# Mutating a minibinder against urease accessory protein UreF

Target, urease accessory protein UreF: MNRGNKLLDYAKLLDPSVQVGGFTHFFGMDTHIKEGTIRTAEELESFMRCQLHPSLVRLEGMAIKGIYTATDHKDTWRIALIDKLVHVQRTPPELREQATIIGKRLIKLSRALHPWIDFSPLEQIFAKYNSVGCLPTVHAWINHHLDIPVEEAVLGYLHSAMNACVSEASKVIPLSENTTRELLARLTADLEDEWTTVSASSPDAHVHPTSMSMKSLFPSFHMLGAGLHAYRA

Starting binder: MAEEVREELRDFVDNNSEDLDPAYLEALEEVLEALSEAESREEVEDVIMELIDENPEFFVRLVRGMFREAARAAR

The predicted pose of the binder on its target:
């Protein structure tokens, strides 16, 4: 399959109409809007730049990178560990049963869109470890099997999450088309810079399967801050 | 393997117990207790998965504590 077809298939998976709308709830943006702490484009930008994007880079970005490495090493336990950790950090307790249903839907849709990708090993991992199949995990599996470089897989995910959050916020916060375009341009540049900084400065300890130290167990999470507030008011 | 994980964790707790957030310290002690009988890498792996499944909020607290401690050590 040529690169153009791989990119088109990748774009179909990241289409907001395909993804479940759980990003907003998992990131706490809905709570901030309800409480009146995000009411304007400026407040939205501040939340995304200062809280959401650093958290996405350090959790989902590093998770995708970790799953790429774990897949290369056939480390099925670490794929499940990363999947579970993303799930518990992003999914409020009351929504966790629903997340299993969403994970099954995501696999089913992904299989239909990418029939040349073997999802059986991933499904076996999820069954063995009772893990959910979060969007970052399935996204990483697909992109890895499409031979997409890990940097493109990460940035594609982060851009999709950013776009989904702005789109969801625009349903409540008045955002002109020009304001939205300028907001996304600034946020995109900042997001890419943050990822470059974090990925370059992070050690490779989280990718080595024989290390069982506390840091090697959760290497991507030592810099997390704002993301843990995302699902709790 | 298992002993290495327990040793590293015990050393961290012992060296920092007076300065650790109480909720983080409680979470670390729970991990140590759960790993007390693990002898192999596979057993450590199974224990970690059981802890996540049985008490997901435990892992939220653990990760949050790790980040607070890292931030405190940095400044």
């Amino acid at each position: 399959m040529n690169r153009g077809n791989k990119l088109l298939d990748y774009a179909k998976l990241l289409d907001p109409s395909v993804q479940v709308g759980g990003f907003t709830h998992f990131f706490g943006m809905d709570t901030h809007i309800k409480e009146g702490t995000i009411r304007t484009a400026e407040e939205l930008e501040s939340f995304m730049r200062c809280q959401l994007h650093p958290s996405l880079v350090r959790l989902e970005g590093m998770a995708i990178k970790g799953i790429y490495t774990a897949t290369d090493h056939k480390d099925t336990w670490r794929i499940a560990l990363i999947d579970k950790l993303v799930h518990v950090q992003r999914t409020p307790p009351e929504l966790r049963e629903q997340a299993t249903i969403i994970g099954k839907r995501l696999i089913k849709l992904s299989r239909a869109l990418h029939p040349w990708i073997d999802f059986s090993p991933l499904e076996q991992i999820f069954a063995k470890y009772n893990s959910v199949g979060c969007l970052p995990t399935v996204h990483a599996w697909i992109n890895h099997h499409l031979d997409i470089p890990v940097e493109e897989a990460v940035l594609g995910y982060l851009h999709s999450a950013m776009n989904a959050c702005v789109s969801e916020a625009s349903k409540v916060i008045p955002l002109s088309e020009n304001t939205t375009r300028e907001l996304l341009a600034r946020l995109t540049a900042d997001l890419e810079d943050e990822w470059t900084t974090v990925s370059a400065s992070s050690p490779d300890a989280h990718v080595h399967p024989t290390s069982m130290s506390m840091k090697s167990l959760f290497p991507s999470f030592h810099m997390l801050g704002a993301g843990l507030h995302a699902y709790r008011a | 393997m298992a002993e290495e994980v327990r040793e590293e964790l015990r050393d961290f707790v012992d060296n920092n117990s007076e300065d650790l957030d109480p909720a983080y310290l409680e979470a670390l002690e729970e991990v140590l207790e759960a790993l007390s009988e693990a002898e192999s890498r596979e057993e450590v792996e199974d224990v970690i998965m059981e802890l996540i499944d049985e008490n997901p909020e435990f892992f939220v607290r653990l990760v949050r504590g790790m980040f607070r401690e890292a931030a405190r050590a940095a400044r």

None of these binders has been made or tested, so every structure and every effect on binding is a prediction.

1. Binder residue M49, on helix 3, rests against the target's W77, A80, L81, K84 and Y129. Should we expect M49->R to leave binding intact, or change it? Change it, much for the worse, according to the prediction. The candidate has no reliable placement on the target. A likely reason is that arginine brings a positive charge into a largely hydrophobic patch, beside the target's positive K84. The starting binder remains the incumbent, the best design so far.

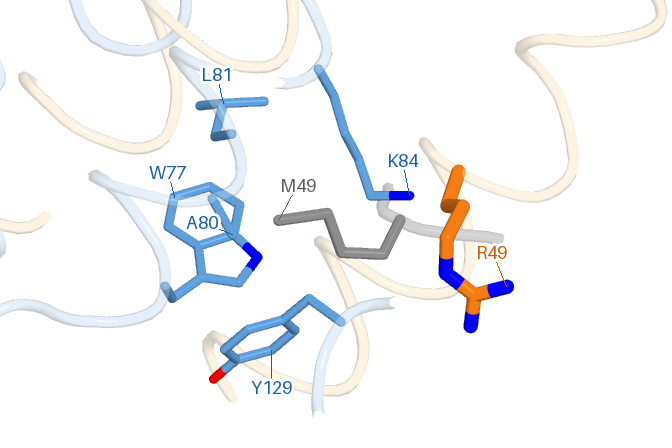
M49->R laid onto the incumbent's pose, with the old side chain in gray, the new one in orange and target residues W77, A80, L81, K84 and Y129 in blue. Here and below, any dashes link polar atoms that lie close in one sampled model; the discussion ignores those that don't recur across predictions.

2. R41, also on binder helix 3, touches the target's P209 and M212 and hydrogen-bonds to the P209 backbone, but sits near the like charge of target R78. Does R41->E affect how the binder binds? It seems to: predicted binding weakens, and the mutation is dropped. No dependable pose emerges. Glutamate cannot donate a hydrogen bond as arginine does, and losing that bond and arginine's reach probably outweighs any relief from repulsion.

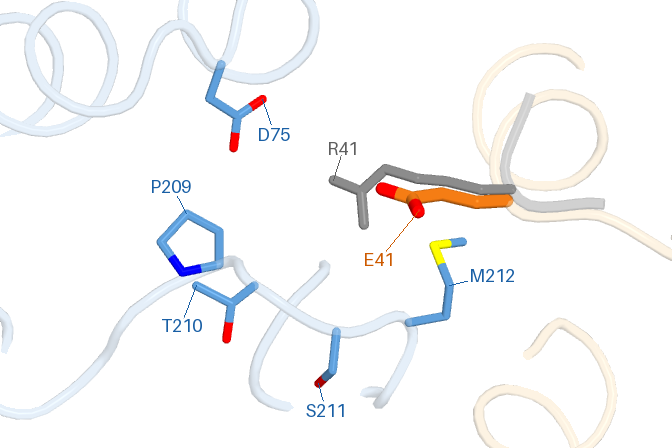
R41->E with target residues D75, P209, T210, S211 and M212.

3. The binder's I52, on helix 3, leans on target K84, and its F67, on helix 4, meets target F221 and L224. Is it true that I52->R with F67->L would leave binding unaffected? No, predicted binding would drop sharply, so the incumbent stays. The modelled complex is too uncertain to read contacts from. An arginine facing target K84 could be repelled, but the effects of the two mutations cannot be separated.

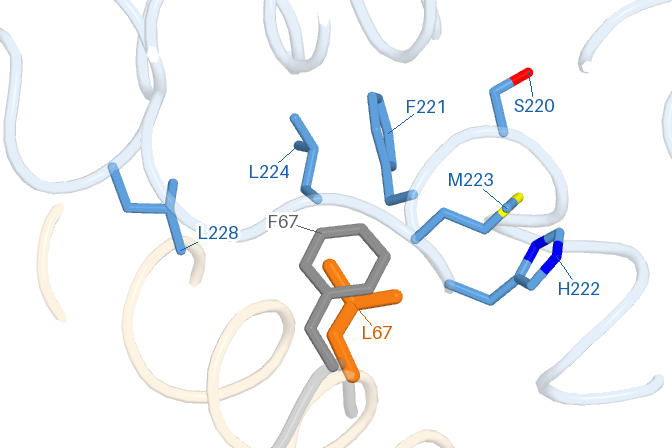
F67->L laid onto the incumbent's pose, with target residues including F221, H222, L224 and L228.

4. E8, on binder helix 1, lies against target S213. Suppose E8->Q were present: would this become a poorer binder? No, it is predicted to be about as good as before, and the incumbent keeps E8. Glutamine still touches target S213 and adds a hydrogen bond to the backbone of target M214, while binder V44 picks up target L217. The negative charge here appears to matter little.

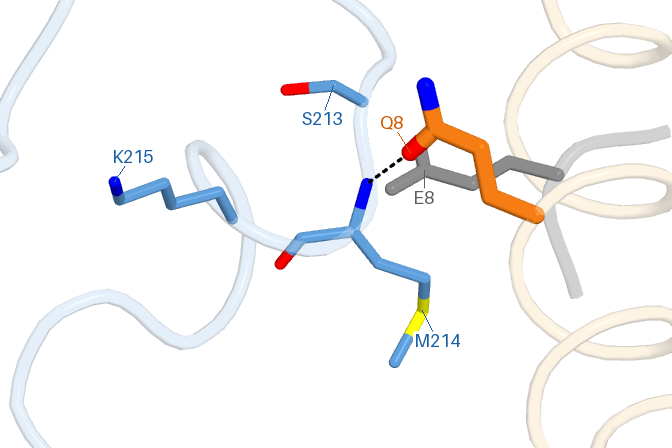
E8->Q with target residues S213, M214 and K215.

5. F59, on binder helix 4, packs against the target's L85 and F218. Should we expect F59->Q to preserve binding, or change it? Change it, for the worse in the model, so F59 stays. Glutamine keeps target L85 and reaches target V88, but loses F218. A polar amide is probably a poor substitute for an aromatic ring among these hydrophobic side chains.

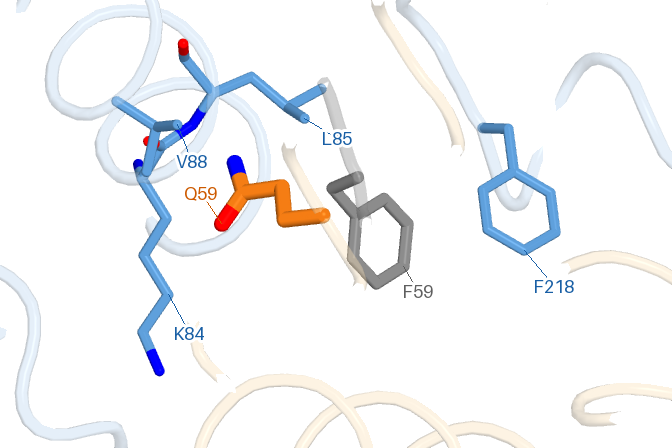
F59->Q with target residues K84, L85, V88 and F218.

6. The binder's E45, on helix 3, touches target W77 and makes a backbone hydrogen bond with it, while its M66, on helix 4, touches target F218. Do E45->V and M66->Y together affect predicted binding? They don't appear to, and neither is kept. V45 contacts target W77 and Y129 without the hydrogen bond, and Y66 moves to target M214. Binder E4 and V5 gain contacts with target M212, and binder R41 gains target W77 as binder I48 loses it. Gains and losses may simply cancel.

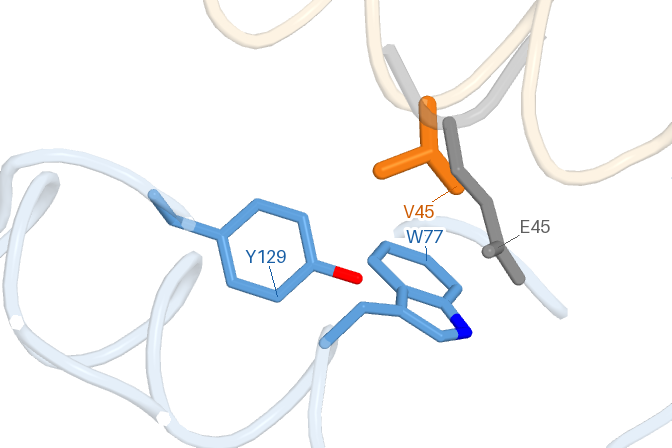
E45->V with target residues W77 and Y129.

7. V5, on binder helix 1, touches target M212, and binder F67 lies against target F221 and L224. Is it true that V5->L with F67->A would leave binding unaffected? No, predicted binding would rise, and this candidate becomes the incumbent. L5 extends across the target's M212, S213, M214 and L217, while A67 only grazes target H222 and G225. Leucine's longer reach may help, or losing the ring may let helix 4 settle differently, but neither mutation can be credited alone.

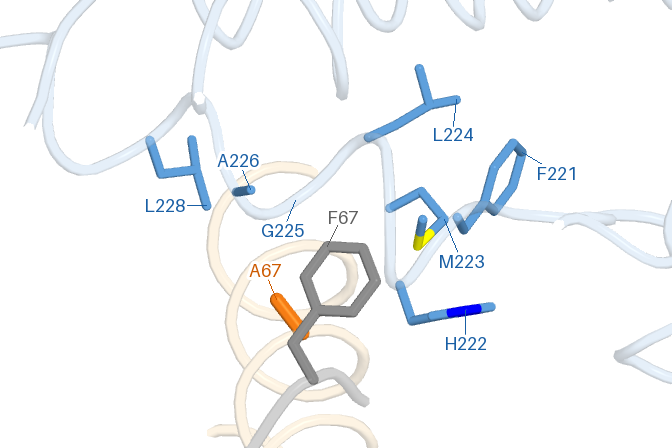
F67->A with target residues including F221, H222, L224 and G225.

8. Binder R41 now hydrogen-bonds to the backbone of target P209 and S211, and binder M49 still fills the patch around target W77, L81 and Y129. Suppose R41->M and M49->Q were present: would this become a poorer binder? Yes, a far poorer one by prediction, and both are discarded. The model cannot place the candidate with confidence. Plausibly, methionine forfeits arginine's hydrogen bonds while glutamine is too polar for the patch, though either could dominate.

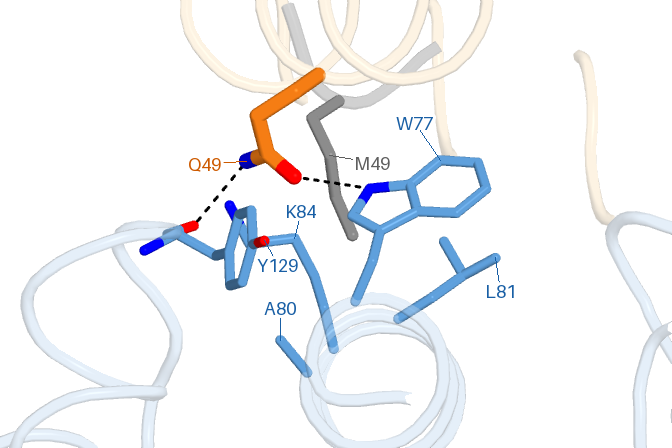
M49->Q with target residues W77, A80, L81, K84 and Y129.

9. Binder E45 rests on target W77, and V63, on binder helix 4, now touches target Q89. Do E45->D and V63->M affect how the binder binds? They seem to: computed binding weakens, so the incumbent stands. D45 keeps both the packing and the backbone hydrogen bond with target W77, and M63 touches target L85 as well as Q89. These contacts do not explain the decline.

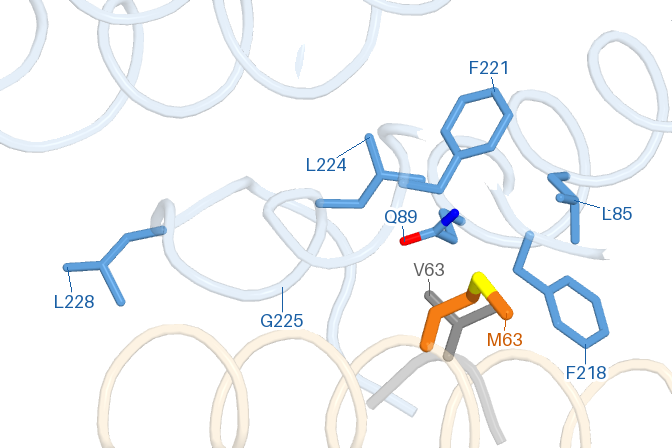
V63->M with target residues including L85, Q89, F218 and F221.

10. V44, on binder helix 3, touches target M212, and E57, on binder helix 4, forms a salt bridge with target R96. Is it true that V44->M with E57->L would leave binding unaffected? Yes, essentially unaffected in the prediction, and neither is carried forward. M44 stays on target M212, while L57 gives up the bridge and just brushes target L228 and Y231. Binder P56 gains target V88, and helix 1 trades some contacts. The salt bridge may be dispensable, or the other changes may offset its loss.

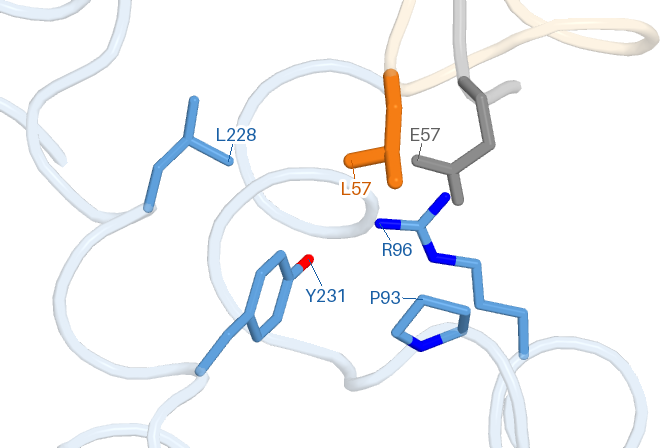
E57->L with target residues P93, R96, L228 and Y231.

11. I48, on binder helix 3, sits against target W77, and binder A67 is in faint contact with target H222 and G225. Suppose I48->S and A67->N were present: would this become a poorer binder? Yes, it is expected to be much poorer, and the incumbent holds. No trustworthy pose is found. Small, polar serine probably cannot cover the tryptophan ring as isoleucine does, although the asparagine may share the blame.

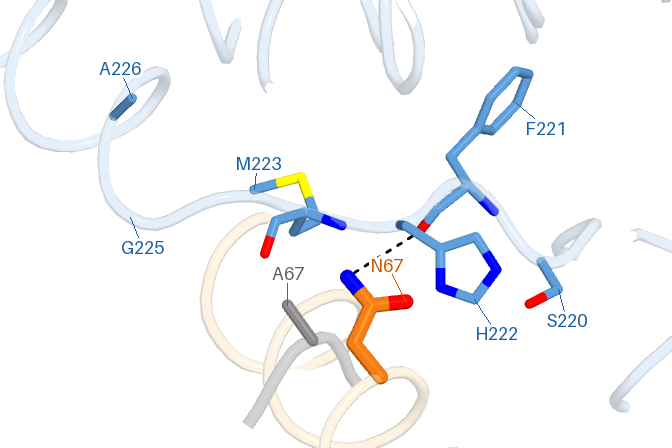
A67->N with target residues including F221, H222, M223 and G225.

12. L51, on binder helix 3, makes no consistent contact with the target. Should we expect L51->Q to leave binding intact, or change it? Change it, much for the better in the prediction, and Q51 joins L5 and A67 in a new incumbent. Q51 has no lasting target contact either. Elsewhere, binder F12 gains target M214, binder P56 gains target V88 and binder D53 hydrogen-bonds to target N130, while binder L5 loses target M212 and S213. The effect seems indirect, perhaps an adjustment in how the helices sit, and the contacts do not settle its cause.

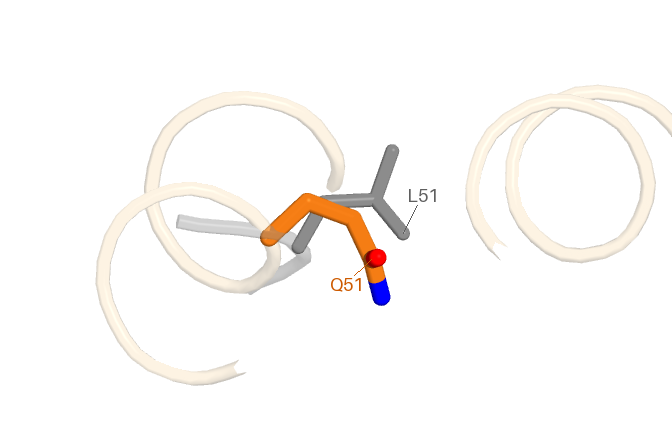
L51->Q, with no target residue close enough to be drawn.

13. Binder R41 holds the target loop at P209, S211 and M212, and binder E45 lies on target W77. Do R41->I and E45->W affect how the binder binds? They seem to: modelled binding weakens greatly, and both are rejected. I41 retains only target M212, while W45 spreads over target W77, R78, L81 and L217. The pose shifts, and binder I48 and M49 both lose target W77, with I48 also losing target F218. The bulky ring may displace those neighbours, and the missing arginine hydrogen bonds may add to the cost.

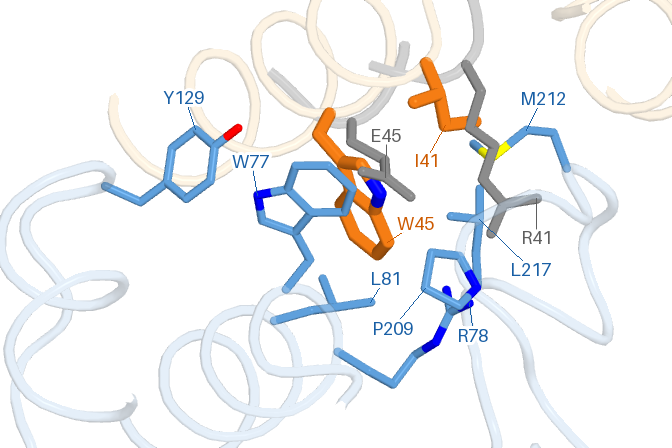
R41->I and E45->W with target residues including W77, R78, L81, P209, M212 and L217.

14. Binder A67 now rests against target H222. Is it true that A67->I would leave binding unaffected? No, predicted binding would fall steeply, so alanine stays. The binder moves, and I67 meets target L59 instead. Binder E4 gains target M212 and binder F12 swaps target M214 for L228, while binder E8 and I48 lose target S213 and F218, respectively. The incumbent's pose may have too little room here for a larger, branched side chain.

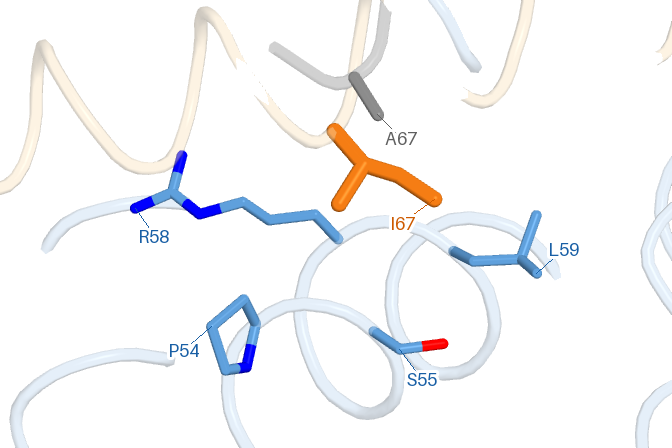
A67->I, with the incumbent laid onto the new pose beside target residues P54, S55, R58 and L59.

15. On binder helix 4, F59 contacts target L85 and F218, while V60 touches target V88 and Q89 and makes a backbone hydrogen bond with the latter. Suppose F59->Y and V60->E were present: would this become a poorer binder? Yes, a far poorer one in the model, and the incumbent is unchanged. The candidate finds no convincing position. Burying a hydroxyl and a charge against mostly hydrophobic surface is likely to be costly, though each mutation's share is unknown.

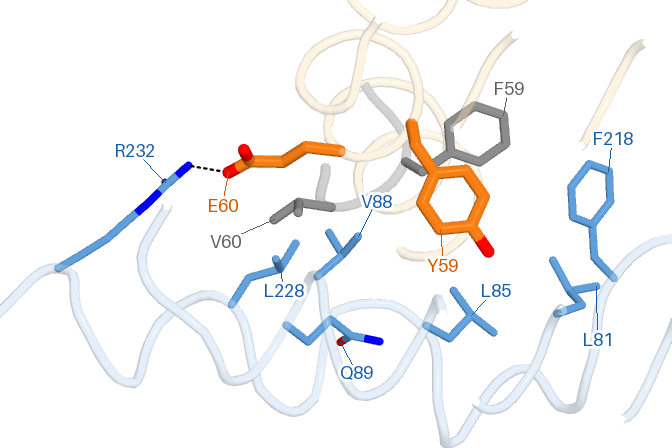
F59->Y and V60->E with target residues including L85, V88, Q89 and F218.

16. Binder A67 touches target H222, and its helix 4 neighbour R68 has no regular partner on the target. Do A67->Q and R68->Y affect how the binder binds? They seem to: predicted binding weakens, and neither is adopted. Q67 lies against target M223 instead of H222, and Y68 finds no stable contact. This fits a preference for a small residue at binder position 67, but an indirect effect of the tyrosine cannot be excluded.

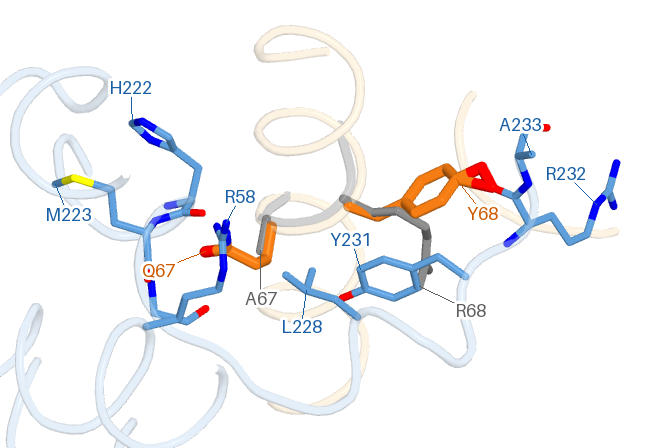
A67->Q and R68->Y with target residues including H222, M223, L224 and L228.

The best design overall carries V5->L, L51->Q and F67->A, and is predicted to bind far better than the starting binder, with a confidently modelled interface.

Final binder: MAEELREELRDFVDNNSEDLDPAYLEALEEVLEALSEAESREEVEDVIMEQIDENPEFFVRLVRGMAREAARAAR

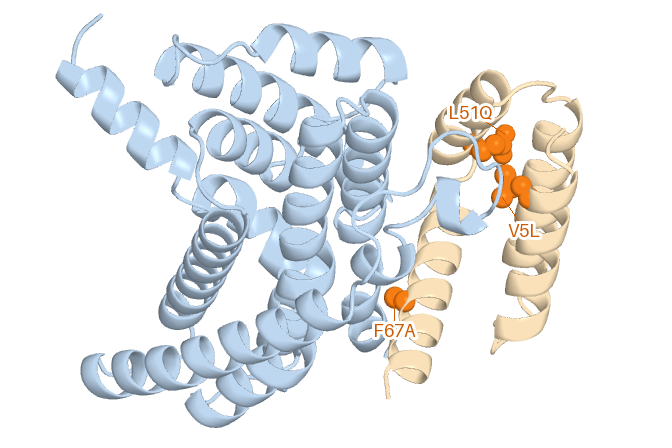
The whole final complex, with the target in pale blue, the binder in pale orange and the binder's L5, Q51 and A67 side chains as orange spheres.

So what does UreF want from a binder? The predictions favor a hydrophobic face built from binder helices 3 and 4. On helix 3, I48 covers target W77 and F218, M49 fills the patch formed by target W77, A80, L81, K84 and Y129, and I52 lies on target K84 and L85. On helix 4, aromatic F59 spans target L85 and F218, and compact V60 meets target V88 and Q89. Every candidate that puts a more polar or charged side chain at one of these positions has weaker predicted binding, although only M49 and F59 are mutated alone.

Around that face, the predictions favor arginine at binder position 41, where it hydrogen-bonds to the target's backbone at P209 and S211 despite the nearby target R78. They favor leucine at position 5, against target M214 and L217, in combination with alanine at 67, beside target H222. They also favor glutamine over leucine at 51, though it has no steady contact of its own. Binder E8 tolerates glutamine, and V44, E45, E57 and M66 tolerate certain paired changes, without predicted gain. The changes to avoid are making the hydrophobic face polar, replacing binder R41 and enlarging binder A67.